Biochemist: The site on this Acinetobacter antibiotic biosynthesis monooxygenase is largely beta strand, with backbone groups that need hydrogen-bond partners and greasy side chains lying among charged ones. How does a 67-residue minibinder satisfy both?

The target sequence is MRYVVIFKAIINEFDQEYNEMATKLRDRALLKFNCQKFESFCVDKNEIALSYWNNLEDIKAWHYDTEHQIAQQLGKEK

The starting binder is VSTIARNSARARRLLPIVDRIFARIREREGKAPRPGEQLTVPLDEGDGADLAELSDDDLRELRDFLN

The predicted pose of the binder on its target:
């Protein structure tokens, strides 16, 4: 493992839709984008995730895919 | 006992480190704080390509914590 990506967000509200998307994005990283390990933590209202990778190009690909997945979830284009 | 305590203890040590680094990035760029930020940190010292533009001290602190 050569790189770690550190993600931090503030969780104002637990909801099922957020948790389902978070699980989906984690599973895609591990299964489709060669993420080697994925850890997540909650401290009070903070979510911190650590993901471990072997190269930068896989990280960039996953980031782009994540933006696309979130956009599809939010926007039925009307 | 172990899962919740591990998450609490490790995350409590990690959170202030990450907060300090993201605050420094926002200060340098003059942007308002935004939740949901990411940064990529090399684990190996000599193989840093295009890293997040952090100071060497910040990077060393993160690497020390992660090791």
């Amino acid at each position: 493992m050569r790189y770690v990506v550190i993600f931090k967000a503030i969780i104002n509200e637990f909801d099922q839709e957020y948790n389902e998307m978070a699980t989906k994005l984690r599973d895609r990283a591990l299964l489709k984008f060669n993420c080697q390990k994925f850890e997540s933590f909650c401290v009070d209202k903070n979510e911190i995730a650590l993901s471990y990778w072997n190269n930068l190009e896989d990280i960039k690909a996953w980031h782009y895919d994540t933006e696309h997945q979130i956009a599809q979830q939010l926007g039925k284009e009307k | 006992v172990s899962t919740i305590a591990r998450n609490s203890a490790r995350a409590r040590r990690l959170l202030p480190i990450v907060d300090r680094i993201f605050a420094r990035i926002r200060e340098r760029e003059g942007k308002a704080p935004r939740p949901g930020e990411q940064l990529t940190v090399p684990l190996d010292e000599g193989d840093g390509a295009d890293l997040a533009e952090l100071s060497d001290d910040d990077l060393r602190e993160l690497r020390d914590f992660l090791n």

Structural biologist: It lays a strand along target residues 2 to 8 and rests a helix on target Phe41, Val43 and Ile48. All the structures and binding outcomes here are predictions from modeled complexes, not measurements.

Biochemist: Take the mutant with I4R, P35D and N replacing the strand proline, P42N. Binder Ile4 has no steady contact, Pro35 grazes target residues 8 to 10, and Pro42 lies against target Tyr3.

Structural biologist: It is expected to be a stronger binder and becomes the current lead. Arg4 packs on target Phe14 and residues 40 to 42, hydrogen-bonds to Asn19 and forms a salt bridge with Glu47. Binder Ala5 gains backbone hydrogen bonds to target Ser40 and Cys42, while Asp35 and Asn42 touch much what the prolines did. Anchoring the N-terminal loop probably helps, though no edit is isolated.

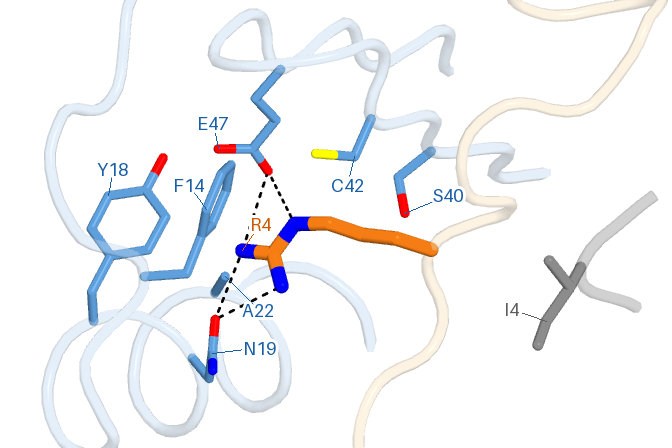
I4R, with the old binder laid onto the new pose, near target Phe14, Asn19 and Glu47; the old side chain is gray, the new one orange and target residues blue. Each close-up shows one of several predicted models, with close polar atoms joined by dashes; some don't hold up in repeat predictions, and the text doesn't count them.

Biochemist: What about N42A? Binder Asn42 rests on target Tyr3.

Structural biologist: Predicted binding is about the same, so the current lead stays. Alanine also reaches Tyr3, suggesting that the amide is dispensable. The salt bridge to target Arg2 passes from binder Asp44 to Asp47.

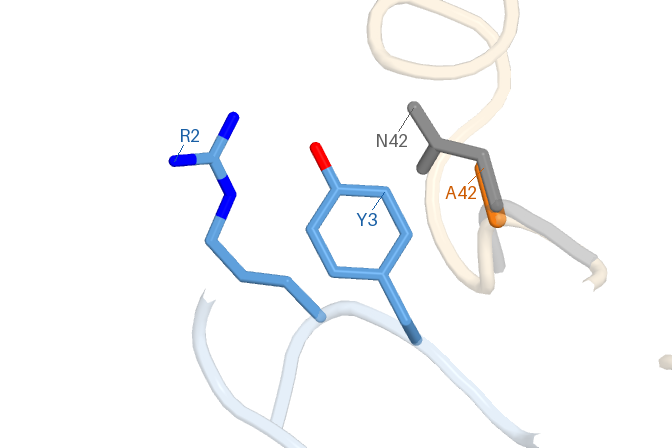
N42A beside target Arg2 and Tyr3.

Biochemist: Now R10Y, L15I and T40M. Binder Arg10 pairs with target Glu39 and packs on Phe41; Leu15 touches target Val43, Asn46 and Ile48; Thr40 touches target Tyr3 and Val5.

Structural biologist: This mutant is expected to be a weaker binder and is set aside. Met40 adds target Leu56, but Tyr10 cannot form the salt bridge, Ile15 loses target Asn46, and binder Arg4 loses part of its hold. Those losses may outweigh the added packing, but the edits cannot be separated.

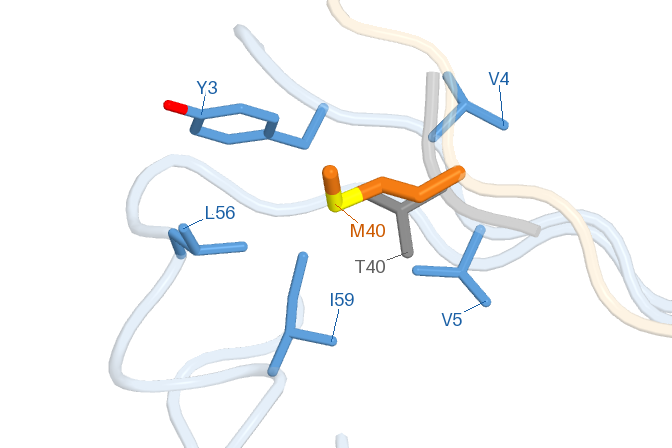
T40M among target Tyr3, Val5, Leu56 and Ile59.

Biochemist: And L39W? Binder Leu39 meets target Ile6 through both backbone and side chain.

Structural biologist: The prediction is a weaker binder, so leucine stays. Tryptophan keeps the backbone hydrogen bond but no longer packs on Ile6, and binder Val41 stops packing on target Val4. The indole is probably too bulky to settle beside the paired strands.

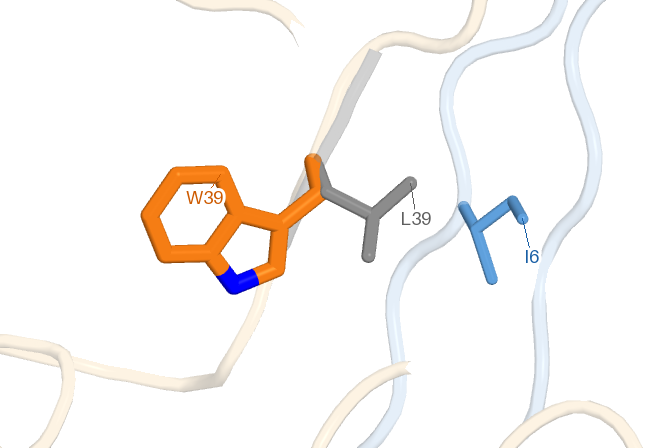
L39W beside target Ile6.

Biochemist: Consider A5L, D44N and L62V. Binder Ala5 bonds to the backbone of target Ser40 and Cys42 and touches Phe41, Asp44 pairs with target Arg2, and Leu62 packs on target Ile6.

Structural biologist: No real change in binding is expected, and the current lead is kept. Leu5 does what alanine did, while Asn44 and Val62 only brush their partners. Unless the effects cancel, neither that salt bridge nor that packing seems essential.

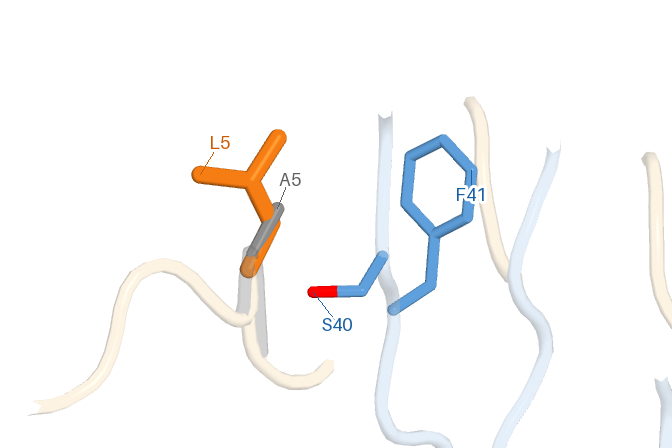
A5L next to target Ser40 and Phe41.

Biochemist: What does L43D do? Binder Leu43 makes a backbone hydrogen bond with target Arg2 and packs on Arg2 and Val4.

Structural biologist: It gives what is expected to be a weaker binder, and is dropped. The backbone bond survives, but the side-chain packing goes, as does that of binder Val41 and Leu62. Even with an arginine nearby, a carboxylate seems a poor substitute for nonpolar cover over target Val4.

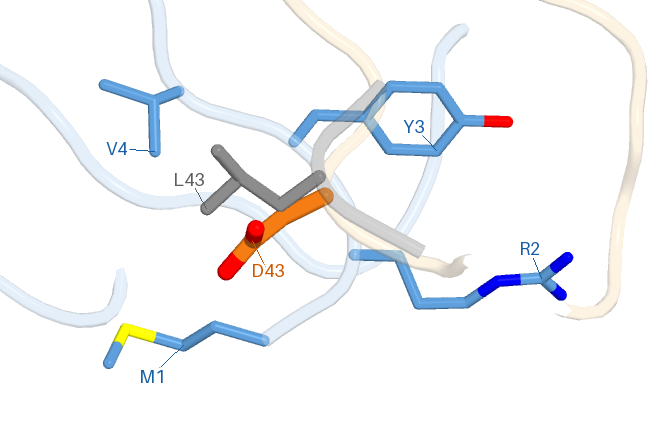
L43D with target Met1, Arg2, Tyr3 and Val4.

Biochemist: Then L51V, in a loop where binder Leu51 touches target Tyr3 and Leu56.

Structural biologist: A stronger binder is expected, and this becomes the current lead. Valine keeps both partners, and neighboring binder Asp50 now packs on target Lys60. The shorter side chain may let the loop sit closer, though the contacts change little.

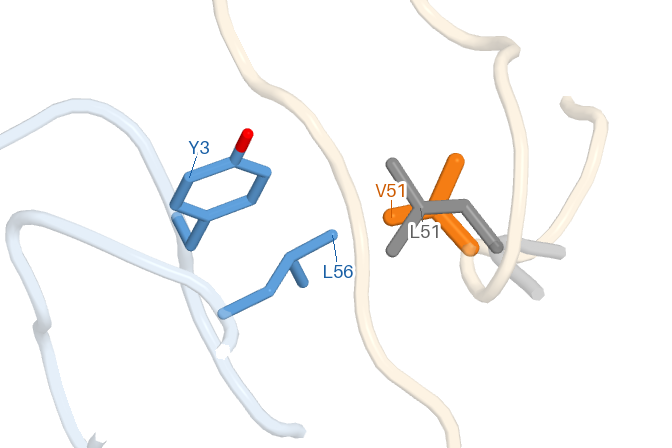
L51V against target Tyr3 and Leu56.

Biochemist: How about R6E? Binder Arg6 only grazes target Cys42.

Structural biologist: That is expected to be a weaker binder, so Arg6 is retained. Glu6 has no steady contact, and binder Arg4 loses target Asn19, Ser40 and Glu47. The effect looks indirect: perhaps a negative charge unsettles this loop near the target's acidic Asp44 and Glu47.

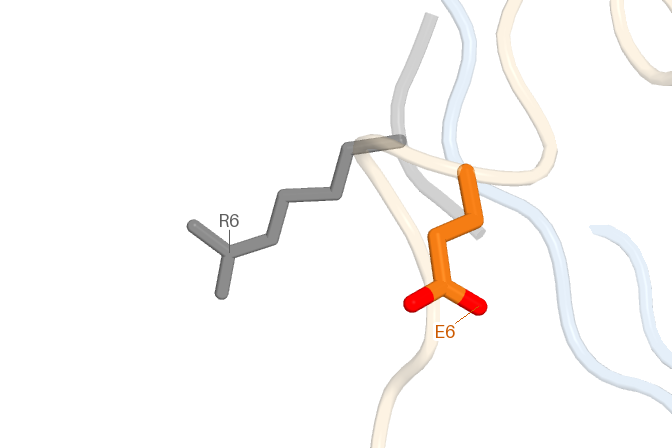
R6E, with the old binder laid onto the new pose and no target residue close enough to draw.

Biochemist: Take A5G, F22Y and L43N together. Binder Ala5 holds target residues 40 to 42, Phe22 packs on target Ile6 and Lys8, and Leu43 sits on target Arg2 and Val4.

Structural biologist: This one is expected to be a much weaker binder and is discarded. Gly5 loses all steady contact. Tyr22 leaves Ile6 and hydrogen-bonds to the backbone of target Lys8, while Asn43 still touches target Val4 and adds a bond to Met1's backbone. Glycine's flexibility may release the loop, and polarity at 43 may cost too, but neither is isolated.

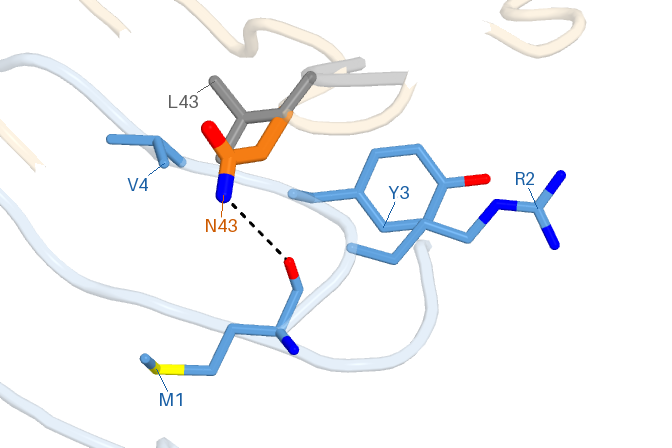
L43N near target Met1, Arg2, Tyr3 and Val4.

Biochemist: And V18Y, D44P and L62F? Binder Val18 packs on target Ile6, Lys8 and Ile48, Asp44 pairs with target Arg2, and Leu62 touches target Ile6.

Structural biologist: A far weaker binder is expected, and the current lead stands. The mutant has no reliable modeled placement, so its contacts are unknown. Aromatic rings might crowd target Ile6, or proline might distort the loop, but that is conjecture.

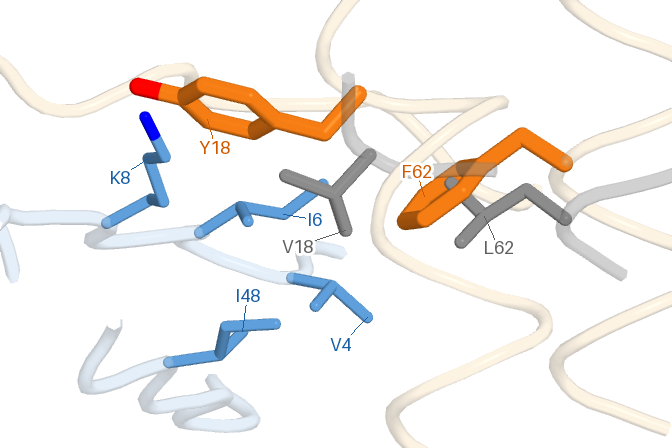
V18Y and L62F with target Val4, Ile6, Lys8 and Ile48.

Biochemist: What of L43H, again replacing the binder leucine on target Arg2 and Val4?

Structural biologist: Histidine is expected to make a much weaker binder, so it is not kept. It preserves the backbone bond and packs on target Arg2 and Tyr3, but leaves Val4, as does binder Val41's side chain. Every polar replacement here accompanies weaker predicted binding, suggesting a preference for an aliphatic group, although the contacts don't explain why histidine fares worse than aspartate.

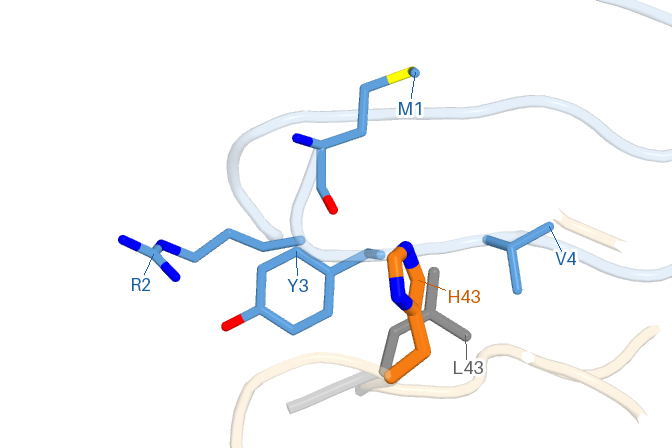
L43H alongside target Met1, Arg2, Tyr3 and Val4.

Biochemist: Next is L66Y. Binder Leu66, in the second helix, packs on target Tyr52.

Structural biologist: The mutant is expected to be a much weaker binder, and Leu66 remains. Tyrosine keeps Tyr52 and adds target Met1 and Lys37. However, binder Arg4 loses target Asn19 and Glu47, and Ala5 loses its bond to target Ser40. The larger ring may shift the binder, buying local contacts at the expense of the N-terminal loop.

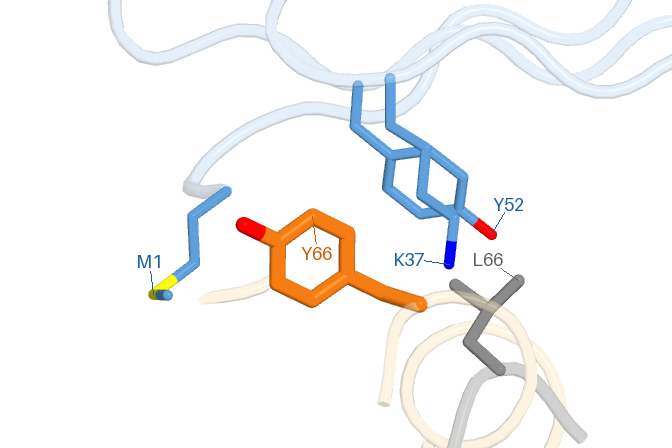
L66Y, with the old binder laid onto the new pose, near target Met1, Lys37 and Tyr52.

Biochemist: What happens with D50G? Binder Asp50 packs on target Lys60 and forms a salt bridge with it.

Structural biologist: Binding is expected to be essentially unchanged, and the current lead carries on. Gly50 loses Lys60 and merely brushes target Leu56. The ion pair probably contributes little, as is common where water competes for the charges.

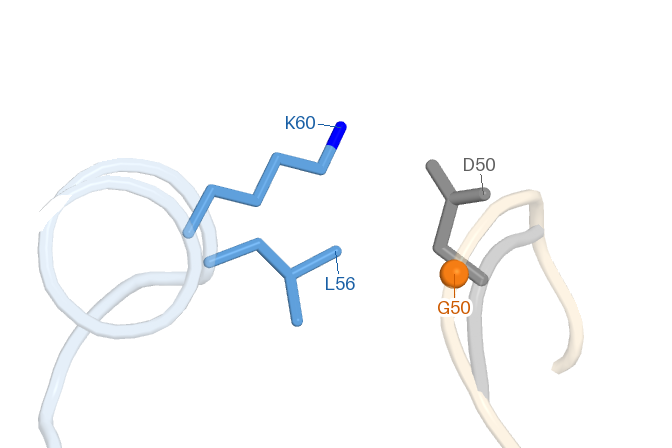
D50G near target Leu56 and Lys60.

Biochemist: And N7Q? Binder Asn7 bonds backbone to backbone with target Cys42 and also hydrogen-bonds to the backbone of target Asp44.

Structural biologist: Here a weaker binder is expected, so asparagine stays. Gln7 loses both bonds and only skims target Phe41, while binder Arg4 lets go of target Asn19, Ser40 and Glu47. An extra methylene probably puts the amide out of register and loosens the loop.

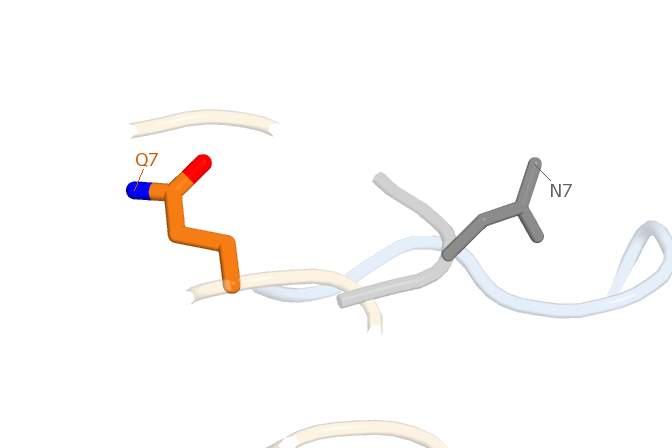
N7Q, with the old binder laid onto the new pose and no target residue near enough to show.

Biochemist: How does Q38L fare? Binder Gln38 packs on target Val5 and His63 and hydrogen-bonds to the histidine.

Structural biologist: It is expected to be a stronger binder and takes over as the current lead. Leucine gives up the hydrogen bond but keeps both packing partners and adds target Phe7 and Trp62. This largely nonpolar, aromatic patch likely gains more from burying a hydrocarbon than from bonding to an amide.

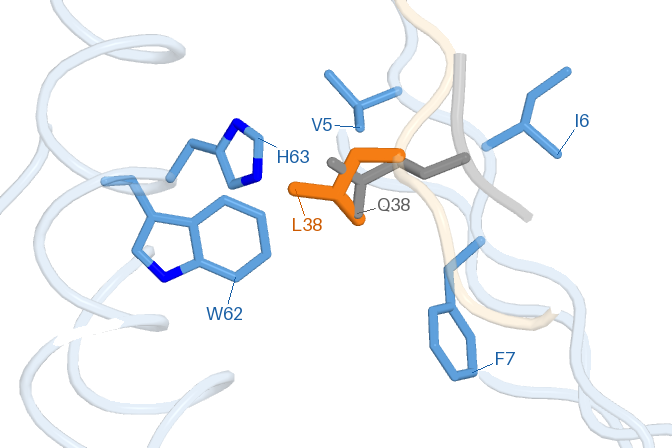
Q38L among target Val5, Phe7, Trp62 and His63.

Biochemist: Now R6K, I21V and L38R. Binder Arg6 packs on target Cys42, Ile21 grazes target Ile6, and Leu38 sits against target Val5, Phe7, Trp62 and His63.

Structural biologist: The prediction is a far weaker binder, and the edits are not adopted. Lys6 keeps Cys42, and Val21 has no steady contact. Arg38 touches target Phe7 and hydrogen-bonds to His63 but loses Val5 and Trp62. A charge in that greasy patch is the likeliest cause, though the other edits may contribute.

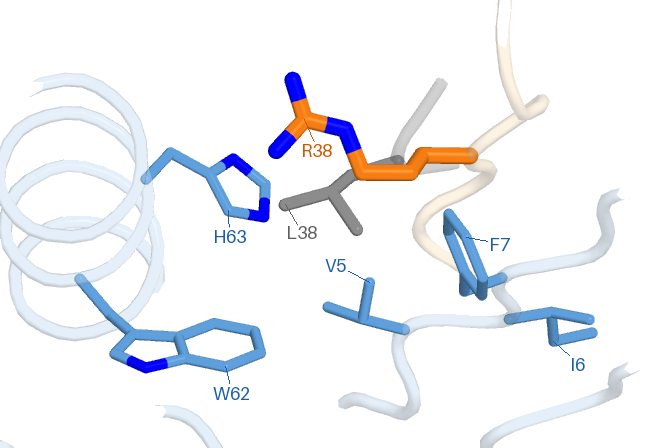
L38R with target Val5, Phe7, Trp62 and His63.

Biochemist: So which design is best overall?

Structural biologist: The one carrying I4R, P35D, P42N, L51V and Q38L. It is expected to be a far stronger binder than the start, and its interface is modeled with confidence.

Its sequence is VSTRARNSARARRLLPIVDRIFARIREREGKAPRDGELLTVNLDEGDGADVAELSDDDLRELRDFLN

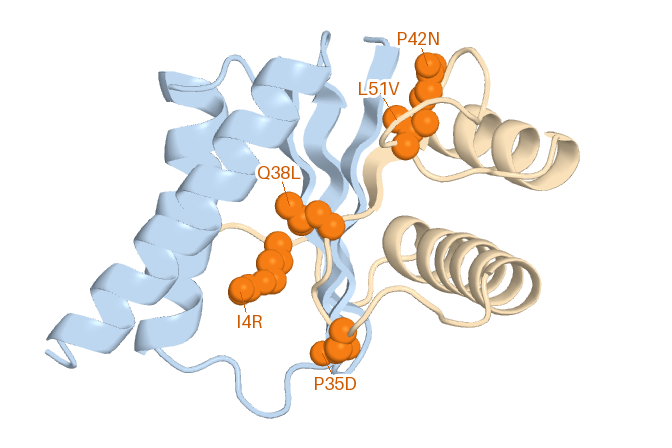
The whole final complex, with the target pale blue, the binder pale orange and side chains that differ from the start as orange spheres.

Biochemist: What does this target want from a binder?

Structural biologist: The predictions favor backbone pairing on both sides of the site: binder residues 36, 39, 41 and 43 with target Lys8, Ile6, Val4 and Arg2, and binder residues 5 and 7 with target Ser40 and Cys42. In the N-terminal loop they favor Arg4 reaching target Asn19 and Glu47, a short amide at 7, and probably no acid at 6 or glycine at 5. Between these regions, binder Leu14, Leu15 and Val18 cover target Ile48.

Elsewhere they favor moderate aliphatic side chains: leucine at binder 38 for the patch around target Phe7 and Trp62, leucine at 39, 43 and 66, and valine at 51. The salt bridges from binder Asp44 and Asp50 appear optional. They disfavor polar groups at 38 and 43, large rings at 39 and 66, and new contacts that come at the cost of the N-terminal loop's hold.